User: The target is glutathione peroxidase from Oceanospirillaceae: MSDKPELPNQLSVNPKSKFYAEEYFEHEIGIRLNGKERNDVEEYCISEGWVKISSPVAKDRFGRPMLVKLKGTVEAYYK

The starting antibody Fv, numbered sequentially along each chain: VH: EVQLVESGGGLVKPGGSLKLSCAASGFSFGWNYMSWVRQTPEKRLEWVAMINLDGSFSYYPDSVKGRFTISRDNAKNTLYLQMSSLRSEDTAMYYCARQRGTTYIDYWGQGTLVTVSA VL: DIQMTQSPASQSASLGESVTITCLASQTISNEVAWYQQKPGKSPQLLIYAADKLADGVPSRFSGSGSGTKFSFKISSLQAEDFVSYYCQQYLSAYRTFGGGTKLEIK

Backbone model:
């Protein structure tokens, strides 16, 4: 069976996003932003050059963490 | 195949402590929020903890806040629940649960039983 | 907190019949409701998410609906394996809550 499809330009952990695709989460994925590995990425886009992470302080009205966009060079890879 | 295997349950006296573990395999552990959910002897389900991807945030209902701590070690694909100041009402089957982002639970472990009795 | 009031607590039915279970939310919520099945001695399993979407591999006899405060879960053409327990859950709030459960018993 094919174990590791090519990682997409954009991917989200959120099943409400059109960029959620379950097949990519069968193996560990690594993300670098400007060459530095991050373990808190909830969504990335390579072509537009950003990641989204949970805010350490901001929450929406339902208590869920708000997402913050960080711009930079994005690399996605299988660990 | 996705597996979540809980351990660390047992019998403990009120005021005692236990640490539960959940070994995860078959999926990208670091890309999933995780939860603990317990089921009481009356079969009621109660969410007791949620943790984000890297463990920088955790959430608890008032019933366990200050007594329970959820944590994760992504290098070991392991989720933990440290329980202290245990009460008889904490008696339950404790399930490790995989969450899709901040949404629904799509996979539950088999559970580990915690009994708090004098 | 958002409370989910699930009814009925138990329901008897015969093979081939249809049953509907409801959950009432204590405030208006979005479609962020899930339904779980729990067989005796086993952990819960996801059946429905987003109020009306079937999880992968779930038979089409299961369905969900609802908006606002009232959410329904229906099983059409009941089969023997369906006579188990069912729970709703809201996941709109970070502070998730479950309904009290429904035990479905064969007549």
């Amino acid at each position: 069976m094919s174990d590791k499809p090519e990682l997409p330009n954009q991917l989200s952990v959120n099943p409400k996003s059109k960029f959620y695709a379950e097949e990519y989460f069968e193996h560990e994925i690594g993300i670098r932003l400007n060459g530095k590995e991050r373990n808190d990425v909830e969504e990335y886009c390579i072509s537009e050059g950003w990641v989204k992470i949970s805010s350490p302080v901001a929450k929406d009205r339902f208590g869920r963490p708000m997402l913050v966009k960080l711009k930079g060079t994005v690399e996605a890879y299988y660990k | 195949e996705v597996q979540l295997v809980e351990s660390g349950g047992g019998l403990v006296k009120p005021g005692g402590s236990l640490k539960l573990s959940c070994a995860a395999s078959g999926f990208s552990f670091g890309w999933n929020y995780m939860s603990w959910v317990r089921q009481t002897p009356e079969k009621r389900l109660e969410w007791v903890a949620m943790i984000n991807l890297d463990g920088s945030f955790s959430y608890y209902p008032d019933s366990v806040k200050g007594r329970f701590t959820i944590s994760r070690d992504n290098a070991k694909n392991t989720l933990y629940l440290q329980m202290s100041s245990l009460r008889s009402e904490d008696t339950a089957m404790y399930y490790c649960a995989r969450q899709r982002g901040t949404t629904y639970i799509d996979y539950w472990g088999q559970g580990t039983l915690v009994t708090v009795s004098a | 907190d958002i409370q989910m009031t699930q009814s009925p607590a138990s329901q008897s039915a015969s093979l081939g019949e249809s049953v509907t279970i409801t959950c009432l939310a204590s405030q208006t919520i979005s479609n962020e409701v899930a339904w779980y099945q729990q067989k005796p001695g086993k952990s819960p399993q996801l059946l429905i998410y987003a109020a009306d979407k079937l999880a992968d591999g779930v038979p089409s006899r299961f369905s969900g609906s609802g908006s606002g405060t009232k959410f329904s879960f229906k099983i059409s053409s009941l089969q023997a394996e369906d006579f188990v327990s069912y729970y709703c859950q809201q996941y709109l709030s970070a502070y998730r809550t479950f309904g009290g459960g429904t035990k479905l018993e064969i007549k």

All structures and outcomes here are computed predictions, not measurements.

Which way does binding move with VH G30K, F57L and G101L?

Reply: Sharply downward, the predictions say. VH K30 reaches the backbone of target I29 but sits near the like-charged K79. VH L101 packs on target V13, N14 and E42, giving up glycine's backbone hydrogen bond to V13, while VH L57 trades target S54 and S55 for P65. VH W31 also loses its bond to target I29, so the added bulk may be unsettling neighbours.

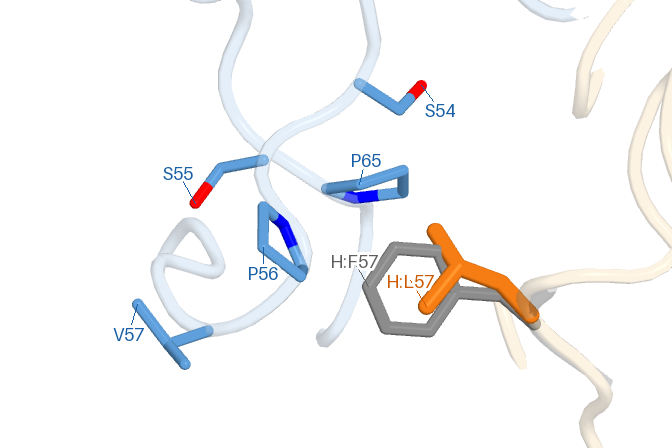
VH F57L near target S54, P56 and P65, with old side chains gray, new ones orange and target residues blue. Here and below, any dashes link polar atoms that lie close in one sampled model; the discussion ignores those that don't recur across predictions.

User: What's the verdict on VH L53H, D54Y and G101V with VL E32W?

Reply: Unfavourable, with much weaker predicted binding. VH H53 only grazes target E42, where leucine packed. VL W32 gains packing but forfeits salt bridges to target K16 and R64. VH Y54 bonds to the backbone of target D40, while VH V101 loses the bond to target V13. Extra nonpolar contact apparently cannot repay these losses.

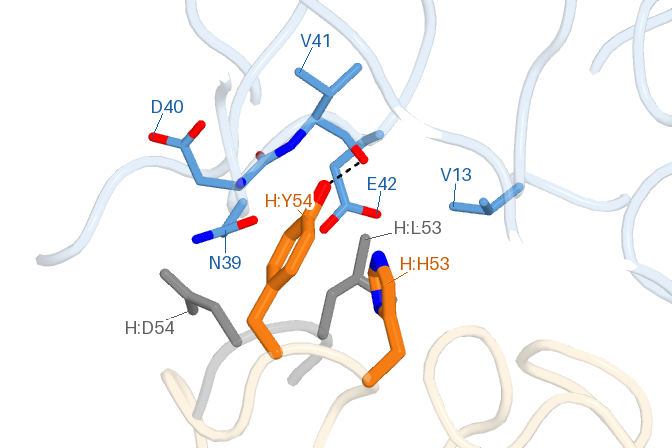
VH D54Y and L53H beside target N39, D40 and E42.

User: If I introduce VH S28N, L53M, T102E and Y104V, does binding go down?

Reply: Yes, it is predicted to drop steeply. VH N28 lacks serine's hydrogen bond to target E28, and VH V104 leaves target P15, where tyrosine packed. Aromatic rings pair well with proline, so that loss may matter, even though VH M53 and E102 add contacts.

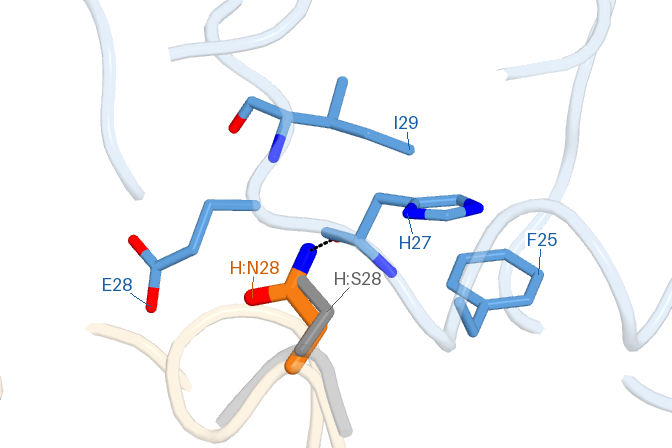
VH S28N beside target F25, H27 and E28.

User: Is VH G30Y, G101I and T103I with VL Y91S a neutral change?

Reply: No, it is modelled as highly detrimental. VH Y30 gains backbone bonds along target R38 to D40, and VH I103 adds target K16; VL position 91 has no steady contact either way. But VH I101 loses the bond to target V13, and VL E32 its salt bridge to target R64. Again, a bulky residue at VH 101 is suspect.

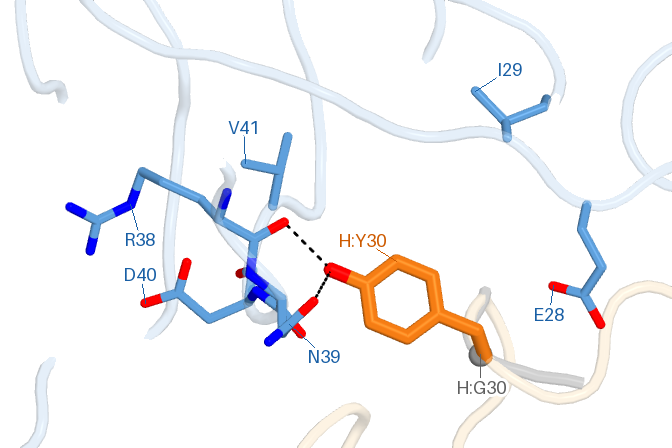
VH G30Y beside target R38, N39 and D40.

User: Do VH F57L and VL E32D and A94I make a better or worse binder?

Reply: A better one in the predictions, and this becomes the current lead. VL I94 keeps alanine's backbone bond to target F62 and offers more nonpolar surface to G63 and R64, which may help. The shorter VL D32 bridges only to target K16, and VH L57 packs only on target P56. No mutation can be credited alone.

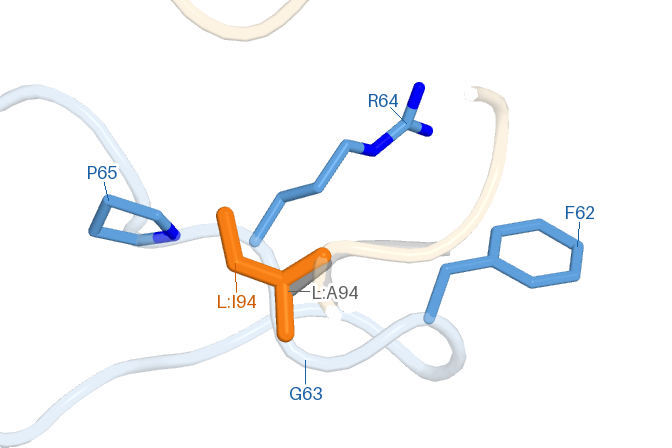
VL A94I beside target F62, G63 and R64.

User: Do VH S28R and D54Q with VL L92V damage binding?

Reply: They do; predicted binding suffers badly. VH R28 spreads over target F25 to E28 but loses the backbone bond to F25, suggesting that a long side chain displaces the loop. VH Q54 removes a like-charge pairing with target D40, and VL V92 still packs on target F62, yet neither rescues the variant.

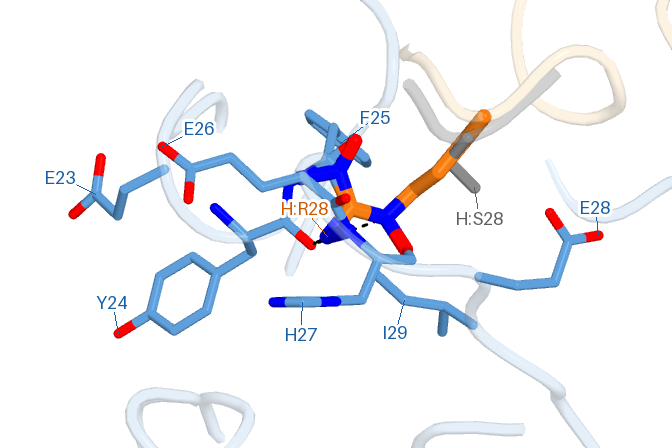
VH S28R beside target F25, E26, H27 and E28.

User: Which direction does binding take with VH W31F and L57Y plus VL D32E and I94A?

Reply: Downward, as computed. VH F31 stays on target V13, F25, I29 and I31 but no longer reaches V41, and lacks the ring NH with which tryptophan can bond to the I29 backbone. VH Y57 adds bonds to target S55 and P56, and VL E32 regains target R64. Those gains seem outweighed by losing tryptophan or shrinking VL 94.

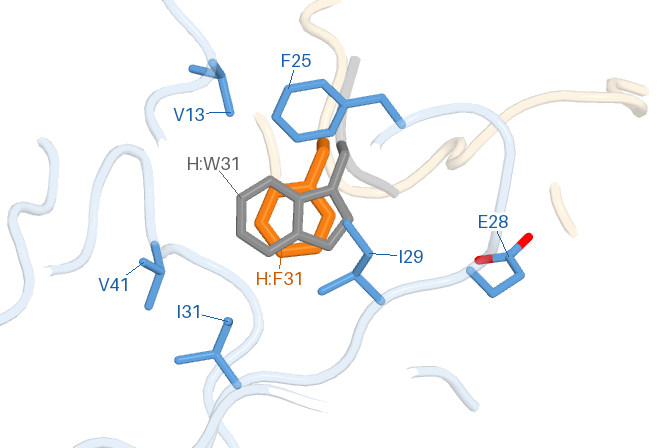
VH W31F beside target V13, F25, I29, I31 and V41.

User: What's your verdict on VH S28G, N32A and G101S with VL N31D?

Reply: Favourable: predicted binding improves, and all four carry forward into the current lead. VH G28 keeps only the backbone bond to target F25, but VH G30 gains one to target E28, perhaps because the loop settles differently. VH S101 packs on target V13 and N14, where the previous lead's glycine made only glancing contact. VH A32 and VL D31 make no steady contact, so any contribution is probably indirect.

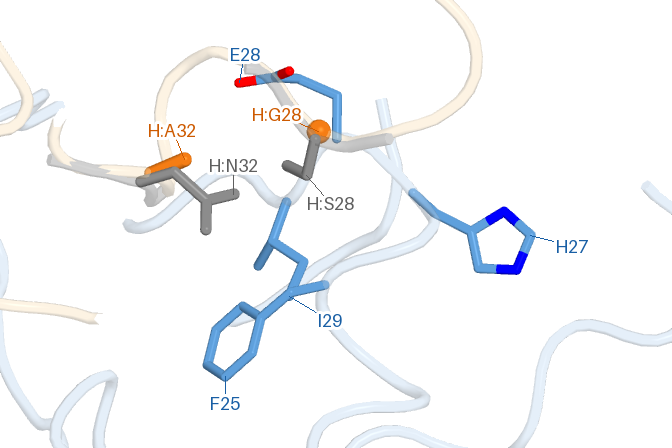
VH S28G and N32A, with target F25, H27 and E28.

User: If I add VH L57I and T102P with VL L92I and Y95T, does binding fall?

Reply: Yes, a large fall is predicted. VH I57 loses leucine's packing on target P65, while VL I92 stays on target F62. VH P102 and VL T95 have no steady target contact. Proline may distort CDR-H3, but the contacts alone don't explain so large a drop.

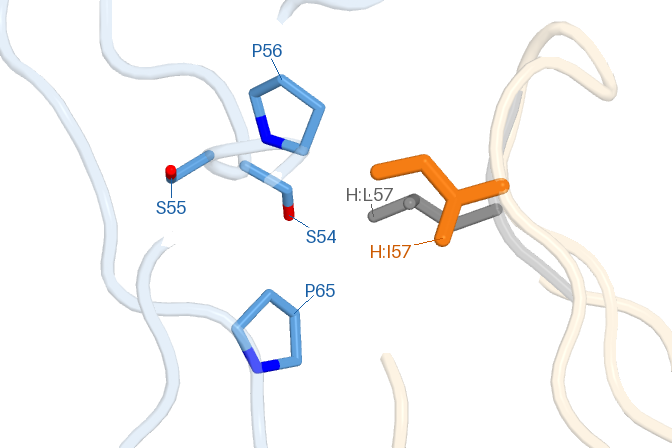
VH L57I near target S54, P56 and P65.

User: Are VH Y104P and D106S with VL L92F neutral for binding?

Reply: No, they are predicted to be very detrimental. VH P104 abandons target P15, and VH S101 slips off target N14, hinting at a reshaped CDR-H3. VH S106 removes an acid near target E22 and VL F92 adds contact with target R64, evidently without compensating.

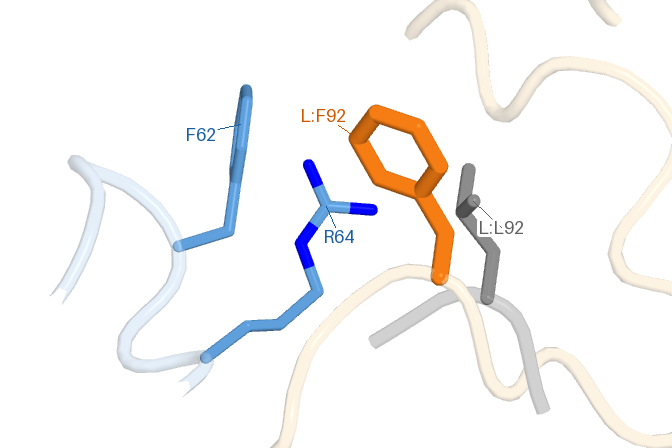
VL L92F beside target F62 and R64.

User: Is the binder better or worse with VH F27W, L53W and L57V?

Reply: Far worse, by prediction. VH W27 gains target E26 and VH W53 adds target D40, but VH V57 loses target P65. VH Y33 also loses both its packing and its hydrogen bond with target E42, possibly because the large ring at VH 53 crowds it.

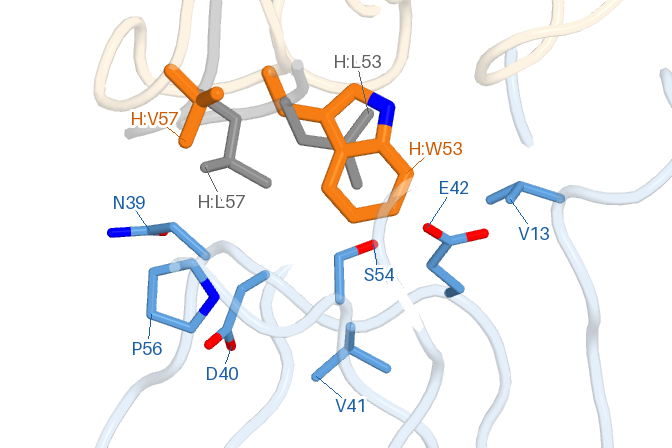
VH L53W and L57V, with target D40, E42 and P56.

User: Would VH F27T, F29Y, L53R and R100K harm binding?

Reply: They would, severely, in the model. VH K100 preserves arginine's links to target P15, Y20 and E22, while VH R53 swaps packing on target E42 for a bond to V41. VH T27 bonds to target E26, but VH 28 to 31 lose all their hydrogen bonds to the target. The two phenylalanines may be holding CDR-H1 in shape.

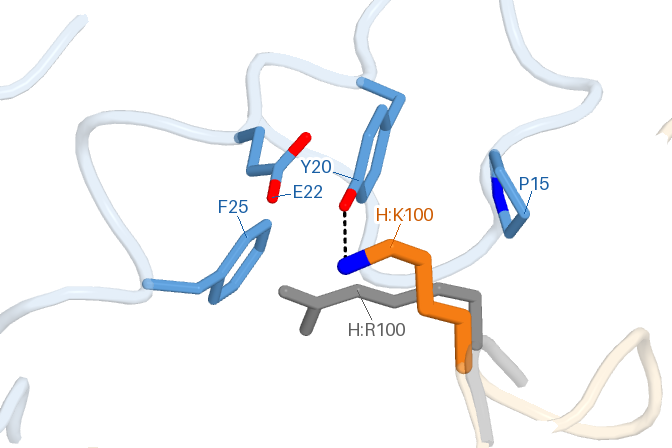
VH R100K beside target P15, Y20 and E22.

User: Where does binding go with VH D54T and D106G plus VL D56P and I94L?

Reply: Steeply downward in the predictions. Three acids near target D40 or E22 disappear, which should ease repulsion. However, VL L94 loses the backbone bond to target F62, and VH L53 comes off target E42. Those contacts may matter more, or glycine and proline may disturb the loops.

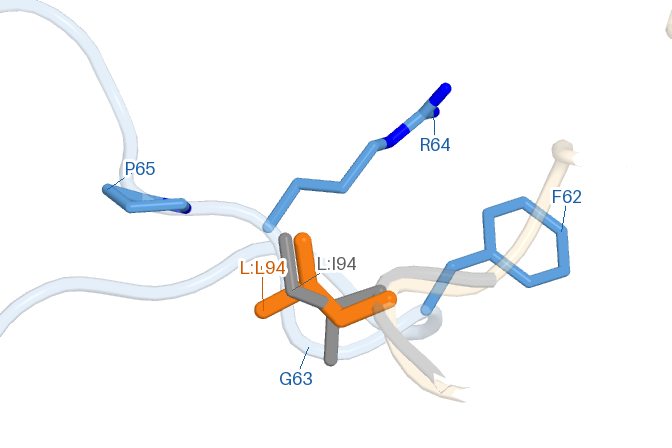
VL I94L beside target F62, G63 and R64.

User: And the verdict on VH L57F, Y59T and T103V with VL D32K?

Reply: Unfavourable, with weaker binding expected. VL K32 replaces a salt bridge to target K16 with a like charge, the likeliest cause. VH F57 still packs on target P65 and VH V103 on target P15, while VH T59 gives up only glancing contacts.

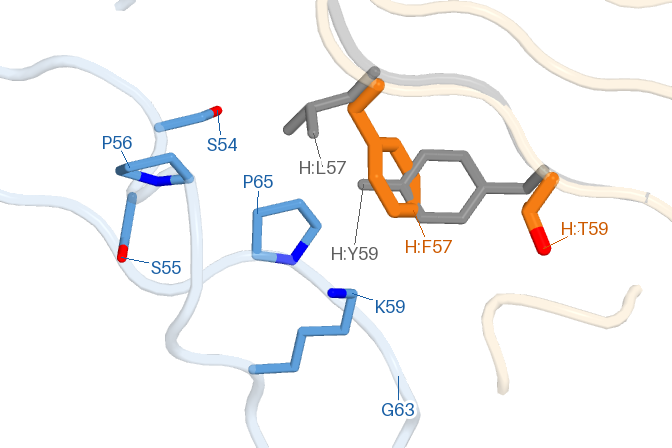
VH L57F and Y59T, with target K59, G63 and P65.

User: Does binding drop with VH L57F and S101G plus VL D32E?

Reply: Yes, the modelled binding drops. All three restore starting residues. VH G101 loses serine's packing on target V13 and N14, and VH F57 shifts from target P65 to S54, S55 and P56, while VL E32 keeps the bridge to target K16. This supports the current lead's three residues as a group.

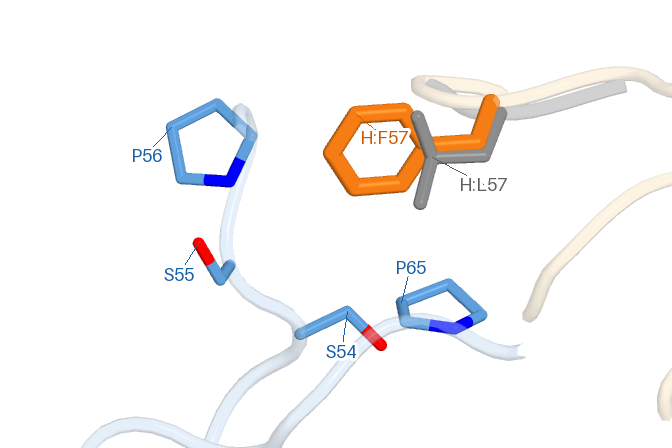
VH L57F near target S54, S55, P56 and P65.

User: Is the variant with VH G26N, F27Q and Y33R neutral?

Reply: No, it is computed to be strongly detrimental. VH R33 replaces tyrosine's packing and hydrogen bond on target E42 with a salt bridge. VH 26 and 27 have little target contact before or after, yet VH 28 to 30 lose their backbone bonds to target F25 and E28. A disturbed CDR-H1 again seems likely.

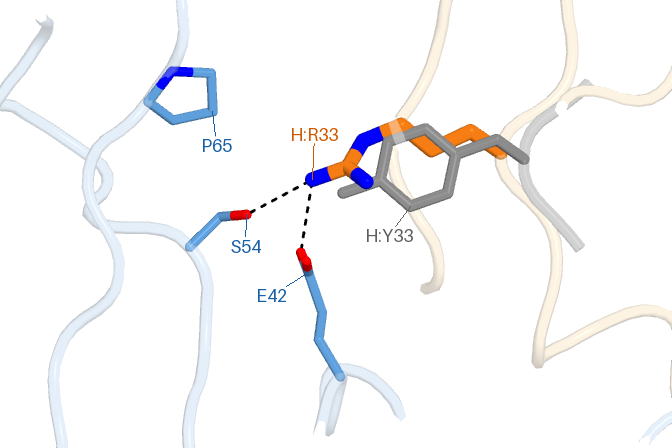
VH Y33R beside target E42 and S54.

User: Do VH F29N, G30R and L57A give a better or worse binder?

Reply: A worse one, as predicted by the model. VH N29 keeps the backbone bond to target E28. VH R30 trades its own for a salt bridge there and bonds to target N39, but approaches the positive K79. VH A57 loses target P65, and VH R100 its bridge to target E22, so the new charge pair may merely offset another.

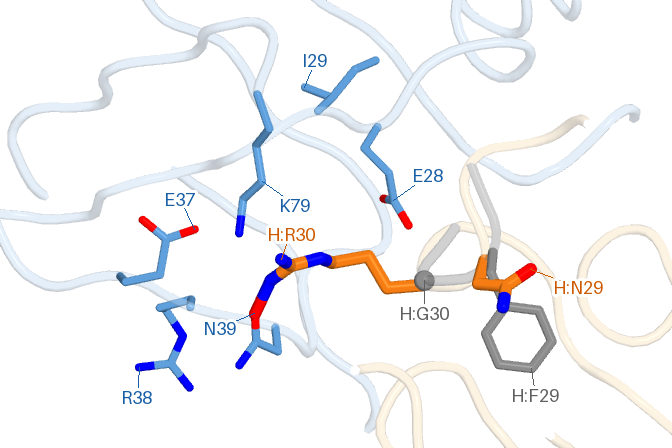
VH G30R and F29N near target E28, N39 and K79.

User: Do VH L53S and Y104I with VL L92G damage binding?

Reply: They do, heavily, in the predictions. VH S53 loses packing on target E42, and VL G92 on target F62. VH I104 still touches target P15, but VH S101 comes off target V13 and N14. Stripping away two leucines probably costs more than the new polar contacts return.

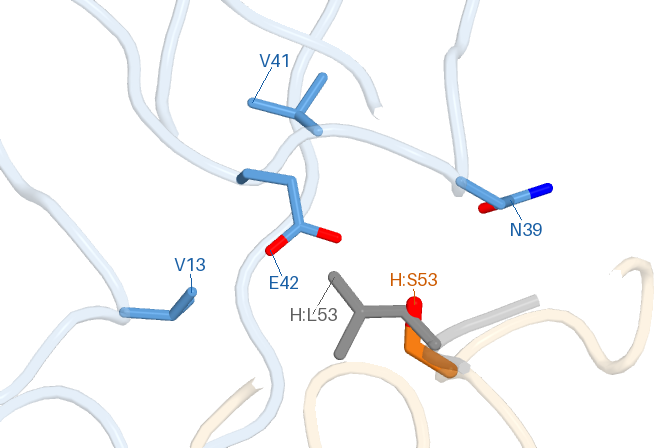
VH L53S, with target N39, V41 and E42.

User: Which design comes out best, and what does this target want?

Reply: The current lead, predicted to bind far better than the start, carries VH S28G, N32A, F57L and G101S with VL N31D, E32D and A94I: VH: EVQLVESGGGLVKPGGSLKLSCAASGFGFGWAYMSWVRQTPEKRLEWVAMINLDGSLSYYPDSVKGRFTISRDNAKNTLYLQMSSLRSEDTAMYYCARQRSTTYIDYWGQGTLVTVSA VL: DIQMTQSPASQSASLGESVTITCLASQTISDDVAWYQQKPGKSPQLLIYAADKLADGVPSRFSGSGSGTKFSFKISSLQAEDFVSYYCQQYLSIYRTFGGGTKLEIK

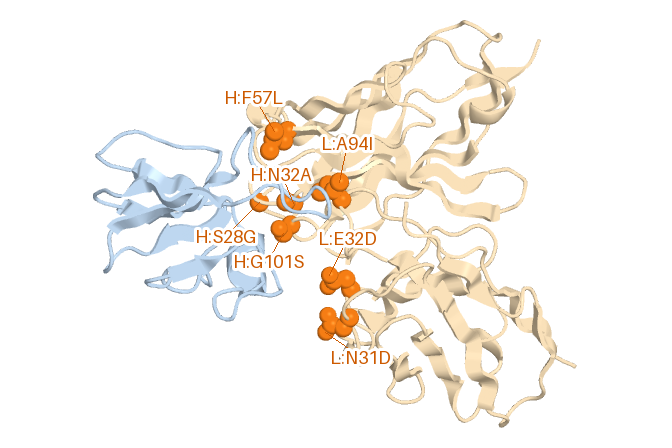
The final complex, with the target pale blue, the binder pale orange and side chains that differ from the start as orange spheres.

The predictions favour a CDR-H1 whose backbone bonds to target F25 and E28, with glycine at VH 28 and 30, both phenylalanines retained, and VH W31 filling the hydrophobic patch around target V13, F25, I29, I31 and V41. Target E42 suits VH Y33 and L53, and target P65 suits VH L57. In CDR-H3, they favour R100 opposite target Y20 and E22, a small serine at VH 101, and T103 and Y104 against target P15. VL supplies an acidic D32 for target K16, with L92 and I94 on the target's F62 to R64 loop.

They disfavour bulky residues at VH 28, 30 and 101, prolines in CDR-H3 and a positive charge at VL 32. Every variant replacing VH L53, VH Y104 or VL L92 is predicted to be far worse. Because the mutations come in groups, each single-position preference remains an inference.